# A nanobody against the helical face of Sca_0120

This site on the nucleoid-associated protein Sca_0120 mixes greasy, flexible methionines with glutamines, lysines and glutamates along a largely helical surface. A binder has to cover the nonpolar parts while compensating any polar group that it takes out of water. All structures and binding effects here come from computation, not measurement.

Target sequence: MRGGGNMQQMMKQMQKMQKKMAEEQEKLKDEKVEGSAGGGMVKVVVTGHKEVVDVVIDEEAVDPDDVEMLQDLVLAATNEAMNKADELTSERLGKHTKGLNIPGM

Starting nanobody: QVQLVESGGGMVQPGGSLRLSCAASGFTSDNYVEDWVRRAPGKGPEWVSYIFIPAGVKLYADSVKGRFTISRDNAKNTLYLQMNSLKPEDTALYYCARLDLSDNDREYWGQGTQVTVSS

Here is the predicted structure of the unmutated complex.
């Protein structure tokens, strides 16, 4: 493919990949992953679409004199859950992005 | 009428950084995918990264993980690609693309912006 050529072939191949990835991403909306902090005292559950669907807090994480500790645990658990949602997407979709070739190159 | 306009390309030495922008205008969908795709001289197109809206889920090609970051400023309706630790093999014409999932999967492309990494 020369640089002065038509983008149309590239758009076609990318459209096929984009549609496959969107289809797989749609399936992830009901899958769940969990982040935790404080040895499991705080757990946050999110979907593959990063919707938070549950927060579970152990009584031992709740200290009225140290609210900052609870805030830190919730933040850490939430960030881990979000990272795991990204990992789920990468594992499920990553195979569809490998080996992309355009004929005639 | 809809438009995607890339900017931010240029020449940089190995190890340098660039941030690409893709300004979107005229779109009304709130359910879409935006991608970065690149084409190096003598090679076919290579998908680089995507972001799924509204969820904000991001994915990267293995070749750019840890070096490139896709992001979006929803207020400015602008997609970004932060490229760090650039290598000569990152030299390519970079395109943004958008697949509108709500409108018969209609696909749109920008004009491309050139990134050149060399001494």
């Amino acid at each position: 493919m020369r640089g002065g050529g038509n983008m149309q072939q590239m758009m076609k191949q990318m459209q096929k990949m984009q549609k496959k990835m969107a289809e797989e991403q749609e399936k992830l909306k009901d899958e769940k992953v969990e982040g935790s902090a404080g040895g499991g005292m705080v757990k946050v559950v999110v979907t593959g679409h990063k919707e938070v669907v549950d927060v579970v807090i152990d009584e031992e994480a709740v200290d009225p004199d140290d609210v900052e500790m609870l805030q830190d645990l919730v933040l850490a658990a939430t960030n881990e859950a979000m990272n795991k949602a990204d990992e789920l997407t990468s594992e499920r979709l990553g195979k569809h992005t490998k080996g992309l070739n355009i004929p005639g190159m | 009428q809809v438009q995607l306009v890339e900017s931010g390309g240029g020449m940089v030495q190995p190890g340098g950084s660039l941030r690409l922008s893709c300004a979107a205008s005229g779109f009304t969908s709130d359910n879409y995918v935006e991608d970065w795709v690149r084409r190096a001289p003598g090679k076919g197109p290579e998908w680089v990264s995507y972001i799924f809206i509204p969820a904000g889920v991001k994915l990267y090609a293995d070749s750019v993980k840890g070096r490139f970051t896709i992001s979006r400023d929803n207020a400015k309706n602008t997609l970004y690609l932060q490229m760090n630790s650039l290598k000569p093999e990152d030299t390519a014409l970079y395109y943004c693309a958008r697949l509108d999932l709500s409108d018969n999967d209609r696909e749109y492309w920008g004009q491309g912006t050139q990134v050149t990494v060399s001494s």

Numbering is sequential along each chain and follows no antibody scheme. Residues belong to the nanobody unless marked as the target's. Each step modifies the parent, the best design so far, and is compared with it.

## CDR2 and CDR3 along the methionine-rich helix

Step 1 combines Y50D and L99I, and predicted binding is weaker. In the parent, Y50 of CDR2 lies against target M21 and L93, while L99 of CDR3 meets target Q18. The variant has no reliable pose, but a short, charged aspartate probably suits that nonpolar patch poorly.

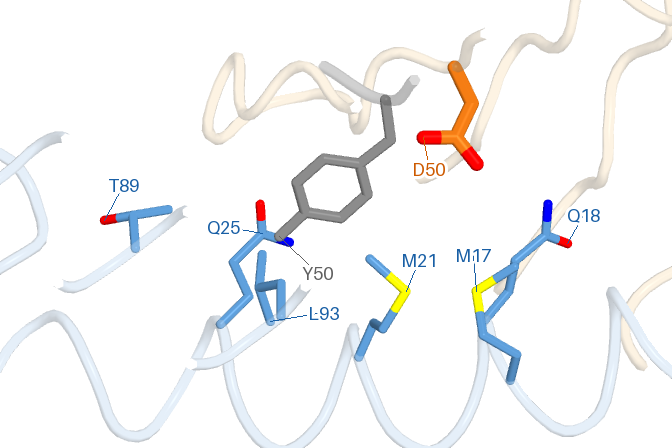
Y50D, with the old side chain gray, the new one orange, and target residues including M21, Q25 and L93 blue. These views use one predicted model apiece and draw its polar contacts as dashes; the discussion ignores those that don't recur across predictions.

In step 2, Y50R with L99H weakens predicted binding. The complex cannot be modelled with confidence. Arginine is much longer than aspartate, yet it too would replace an aromatic ring with a charge beside target M21 and L93.

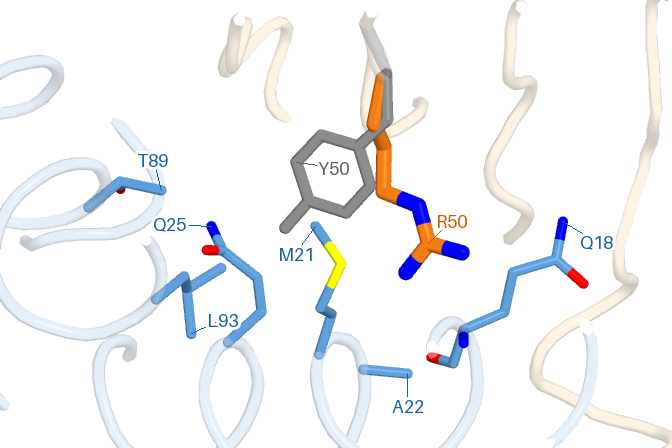
Y50R laid onto the parent's pose, near target M21, Q25 and L93.

Step 3 pairs L99I with E107L and leaves predicted binding about the same, so the parent stays. Its L99 and E107 rest against target Q18 and Q15, respectively. Where their replacements sit is uncertain, so contacts cannot explain the result.

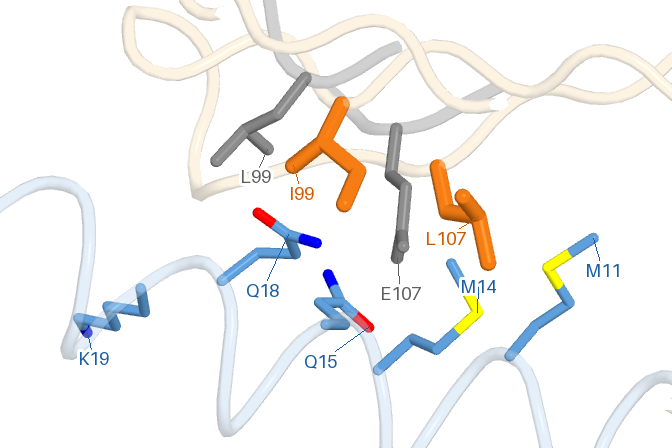
E107L and L99I near target M14, Q15 and Q18.

With F52H and L99Y in step 4, predicted binding is essentially unchanged, and neither is kept. H52 retains the phenylalanine's contact with target Q25 but loses target H49. Y99 reaches target K19 and A22 instead of Q18, so gains and losses may cancel.

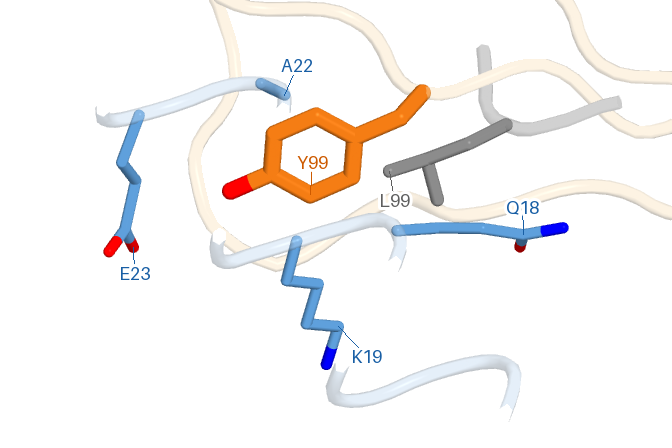
L99Y beside target Q18, K19, A22 and E23.

Step 5, F52Q with A55Q, has little effect on predicted binding and is set aside. Q52 still meets target Q25, but neither glutamine packs against target H49 as the old residues do. Y50 also loses target L93, while D105 gains packing against target K19, perhaps in compensation.

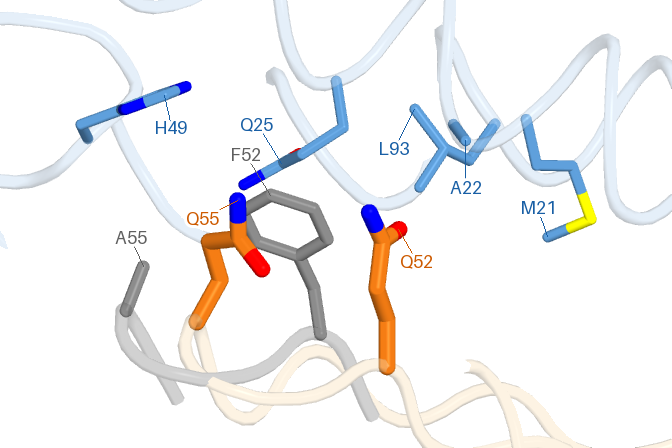
F52Q and A55Q near target Q25 and H49.

Y50R and E107D make up step 6, which gives weaker predicted binding. No dependable pose emerges. Shortening E107 could cost its contact with target Q15, although the recurring decline with a charge at position 50 suggests that losing the tyrosine matters.

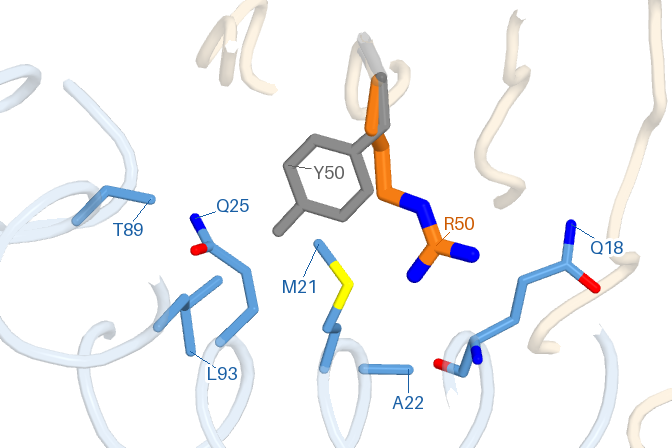
Y50R superimposed on the parent's pose, with target M21, T89 and L93.

## Around target Q18 and the neighbouring helix

Step 7 introduces V57T and L99E, and predicted binding weakens. The parent's V57 touches target Q25 and T89, and its L99 touches target Q18. Both substitutions make a nonpolar contact more polar, a plausible cost, though the variant's placement is unresolved.

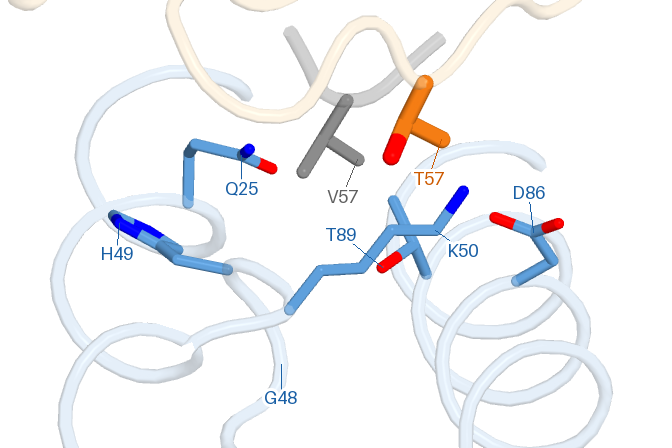
V57T among target Q25, H49, K50 and T89.

For D35L with L99Q, step 8, the prediction is weaker binding. D35 of CDR1 hydrogen-bonds to target Q18 in the parent, which a leucine side chain cannot do. Glutamine at 99 alters the packing on that same residue, and there is no trustworthy pose to tell the effects apart.

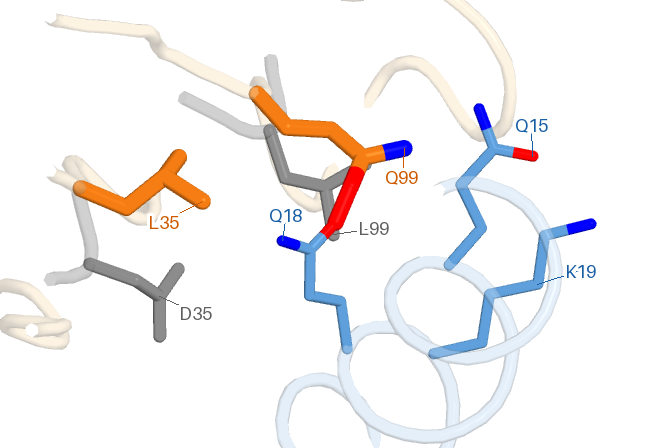
L99Q and D35L beside target Q15, Q18 and K19.

Step 9 tests L59N with A97D, and predicted binding is weaker. In the parent, L59 covers target S90 and L93, while A97 only grazes target Q18. The new geometry is uncertain, but asparagine offers less nonpolar surface and aspartate may put a charge in a confined space.

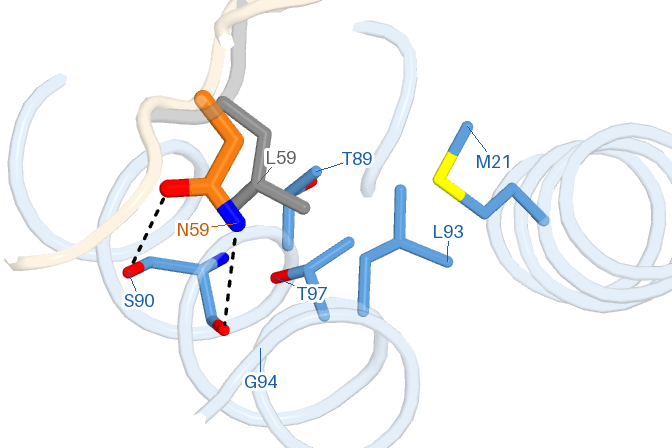
L59N near target S90, L93 and T97.

## The charged stretch of helix and the H49 loop of the target

Step 10 combines P54K and L99I, and predicted binding is much stronger. I99 holds the leucine's contact with target Q18 and adds target A22. K54 just brushes target H49, whereas proline makes no steady contact. The nanobody also shifts: N31 gains a hydrogen bond to target E26, P45 reaches target M11, and D105 comes close to the like-charged target E23. Meanwhile L59, Y95 and W109 lose packing on target S90, M7 and M14, respectively.

Since L99I brings no net gain with its partners in steps 1 and 3, the benefit may depend on this pairing and the altered pose. Both substitutions enter the new parent.

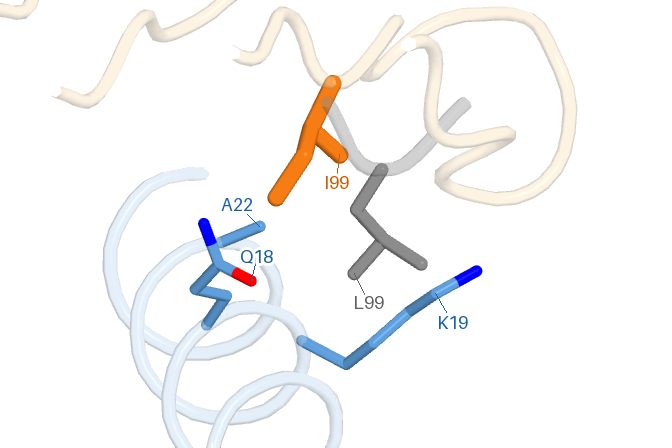
L99I against target Q18, K19 and A22.

In step 11, G56D with D105F greatly strengthens predicted binding. The parent's D105 makes a backbone hydrogen bond with target K19 but sits near the negative charge of target E23. F105 instead spreads across target K19, A22, E23 and E26. It probably relieves repulsion while using the nonpolar stems of the charged side chains as a packing surface.

D56 only skims target K50, where glycine has no steady contact, but its contribution is not tested separately. Elsewhere, V33 gains packing on target Q25 and L101 on target E26, and E107 hydrogen-bonds to target Q18. Both substitutions are carried forward.

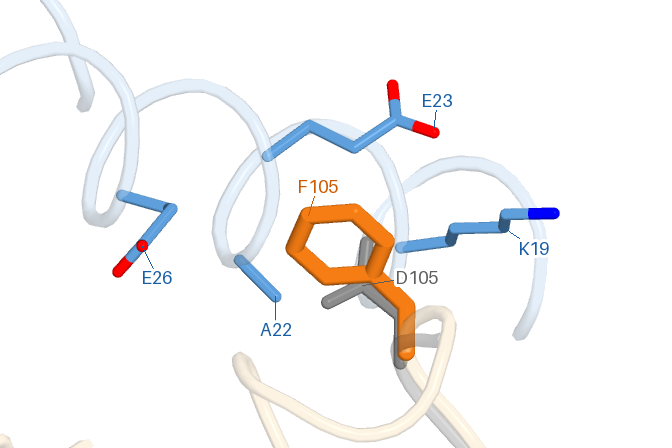
D105F with target K19, A22, E23 and E26.

D56N and L59K, in step 12, make predicted binding much weaker. The variant cannot be placed reliably. Lysine would bring charge to the hydrophobic contact between L59 and target L93, and asparagine would remove any charge attraction between D56 and target K50.

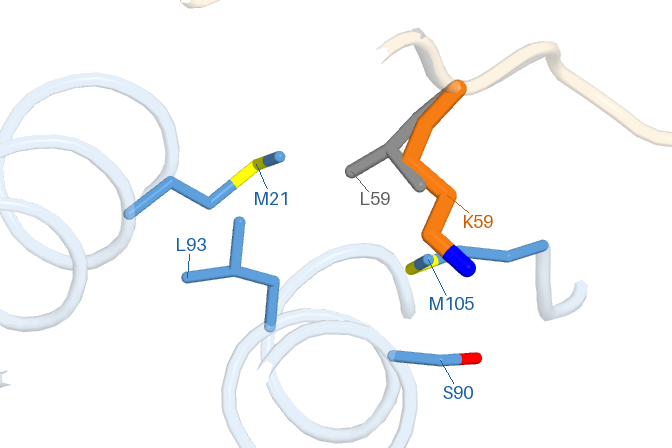
L59K overlaid on the parent's pose, near target M21, S90 and L93.

Step 13 pairs A55F with F105P, and predicted binding is far weaker. F55 still touches target H49 but lacks alanine's backbone hydrogen bond with target K50. P105 hardly reaches target K19, giving up the ring's broad coverage. The hydrogen bond from Y50 to target Q25 is among further losses, which new packing on target M7 and Q15 apparently cannot offset.

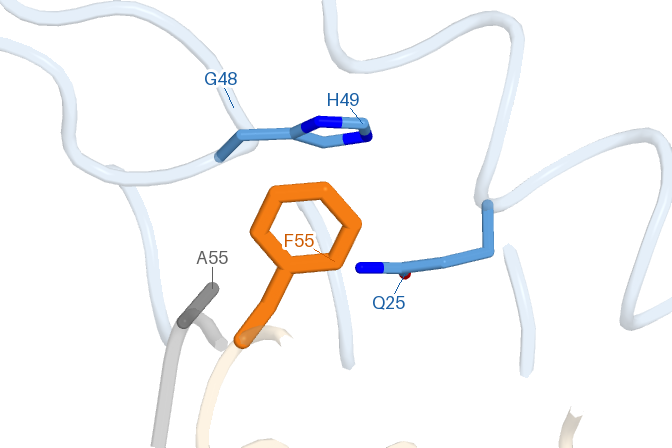
A55F beside target Q25, G48 and H49.

## The network around target Q18 and Q25

With D35R and L59I in step 14, predicted binding weakens sharply. No credible pose is available. Arginine reverses the charge and adds bulk where D35 hydrogen-bonds to target Q18. That looks more disruptive than swapping leucine for its isomer beside target L93, but either could contribute.

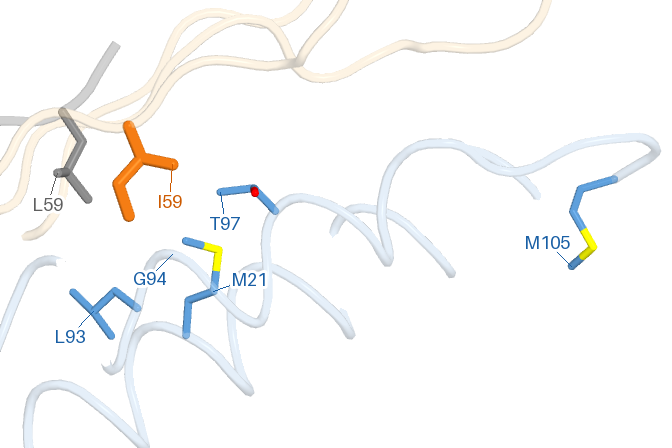
L59I near target M21, L93 and T97.

Step 15, V33T with F105P, gives much weaker predicted binding. T33 preserves valine's contact with target Q25 and adds target A22. Proline again abandons most of the surface under F105, and E107 loses its hydrogen bond to target Q18. Taken with step 13, this points to the missing ring as a likely cause.

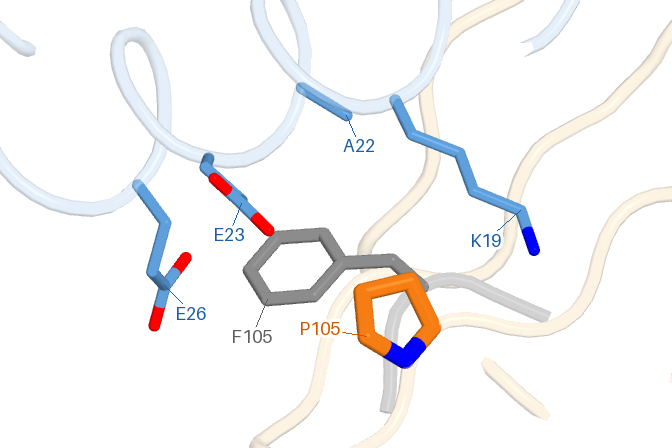
F105P facing target K19, A22, E23 and E26.

Step 16 introduces F52L and L101Y, and the prediction is far weaker binding. Y101 touches target A22 and E26 just as leucine does, while L52 keeps target Q25 but loses target H49. E107 gains packing on target Q15, but N31 loses its hydrogen bond to target E26, and target Q25 loses both V33 packing and the Y50 hydrogen bond. The changed side-chain sizes may disturb the fit of their neighbours.

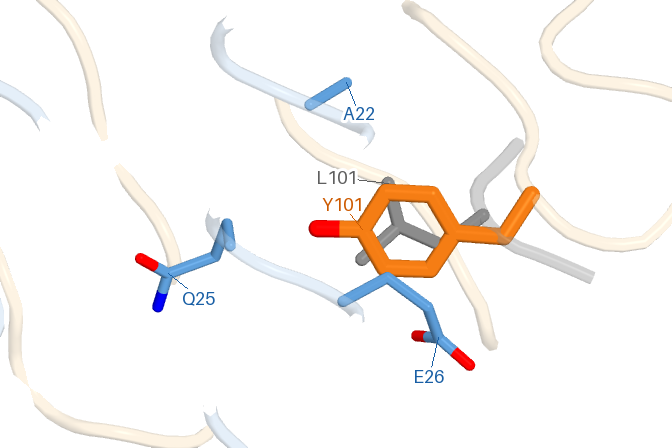
L101Y beside target A22, Q25 and E26.

In step 17, V33S and I99L weaken predicted binding. Serine gives up valine's packing on target Q25 and scarcely reaches target A22, although L101 now meets target Q25. L99 contacts target Q18 and A22, as isoleucine does. The visible loss is therefore at position 33, but side-chain shape at 99 could also matter.

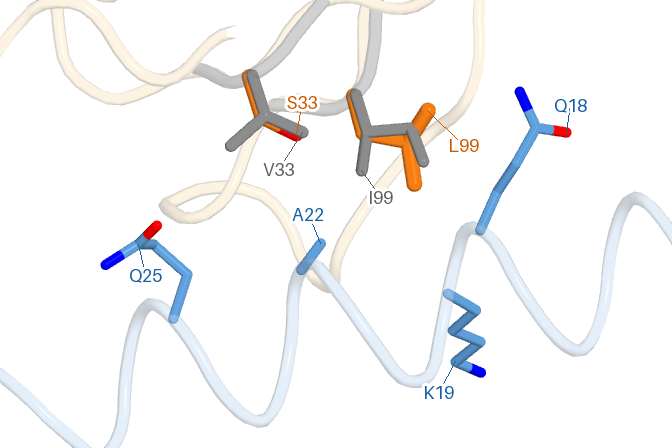
I99L and V33S near target Q18, A22 and Q25.

Step 18 combines F52L and A55S, leaving predicted binding much weaker. Neither new residue packs against target H49, and the backbone hydrogen bond with target K50 disappears. Y50 and E107 also lose their hydrogen bonds to target Q25 and Q18, though E107 picks up target Q15. As in step 16, a looser hold on the target loop may unsettle contacts along the helix.

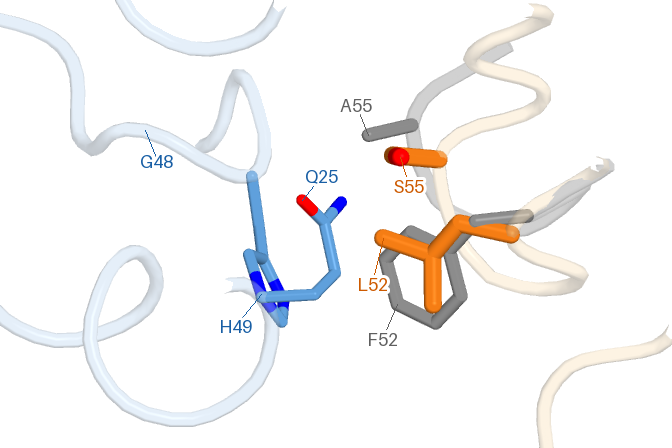
A55S and F52L with target Q25, G48 and H49.

## The whole interface

The best design is the parent from step 11, carrying P54K, G56D, L99I and D105F. Its predicted binding is much stronger than that of the starting nanobody, and its interface is modelled with confidence.

Final nanobody: QVQLVESGGGMVQPGGSLRLSCAASGFTSDNYVEDWVRRAPGKGPEWVSYIFIKADVKLYADSVKGRFTISRDNAKNTLYLQMNSLKPEDTALYYCARIDLSDNFREYWGQGTQVTVSS

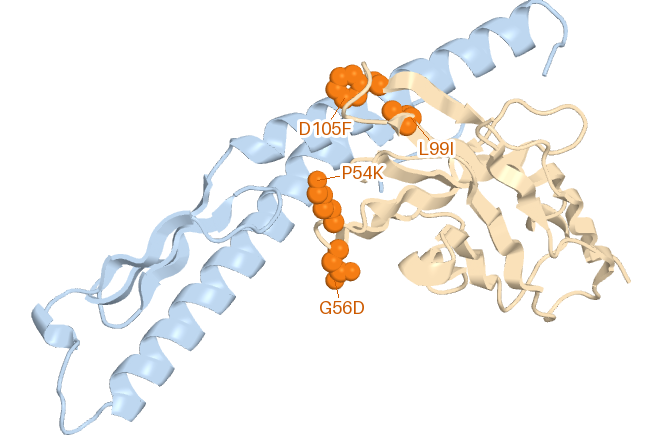
The final complex, with the target pale blue, the nanobody pale orange, and side chains that differ from the start as orange spheres.

The predictions favor broad nonpolar coverage interspersed with hydrogen bonds, although paired substitutions make each positional preference an inference. Framework residues V37, P45, W47 and W109, which are never varied, cover target M10, M11, M14 and M17 between them. In CDR2, the favored pattern is tyrosine at 50 against target M21 and L93, phenylalanine at 52 and a small alanine at 55 against target H49, and aliphatic residues at 57 and 59 against target T89 and L93. K54 and D56 accompany the gains but make little direct contact.

In CDR3, the predictions favor aliphatic side chains at 99 and 101 around target A22, and an aromatic ring at 105 across target K19, A22, E23 and E26. In CDR1, valine at 33 supplies packing on target Q25. The polar groups to preserve are D35 and E107 for target Q18, the Y50 hydroxyl for target Q25, and N31 for target E26.

The predictions argue against charge at 50, polar residues at 59, leucine or arginine at 35, leucine at 52, and proline at 105 or an acid there beside target E23.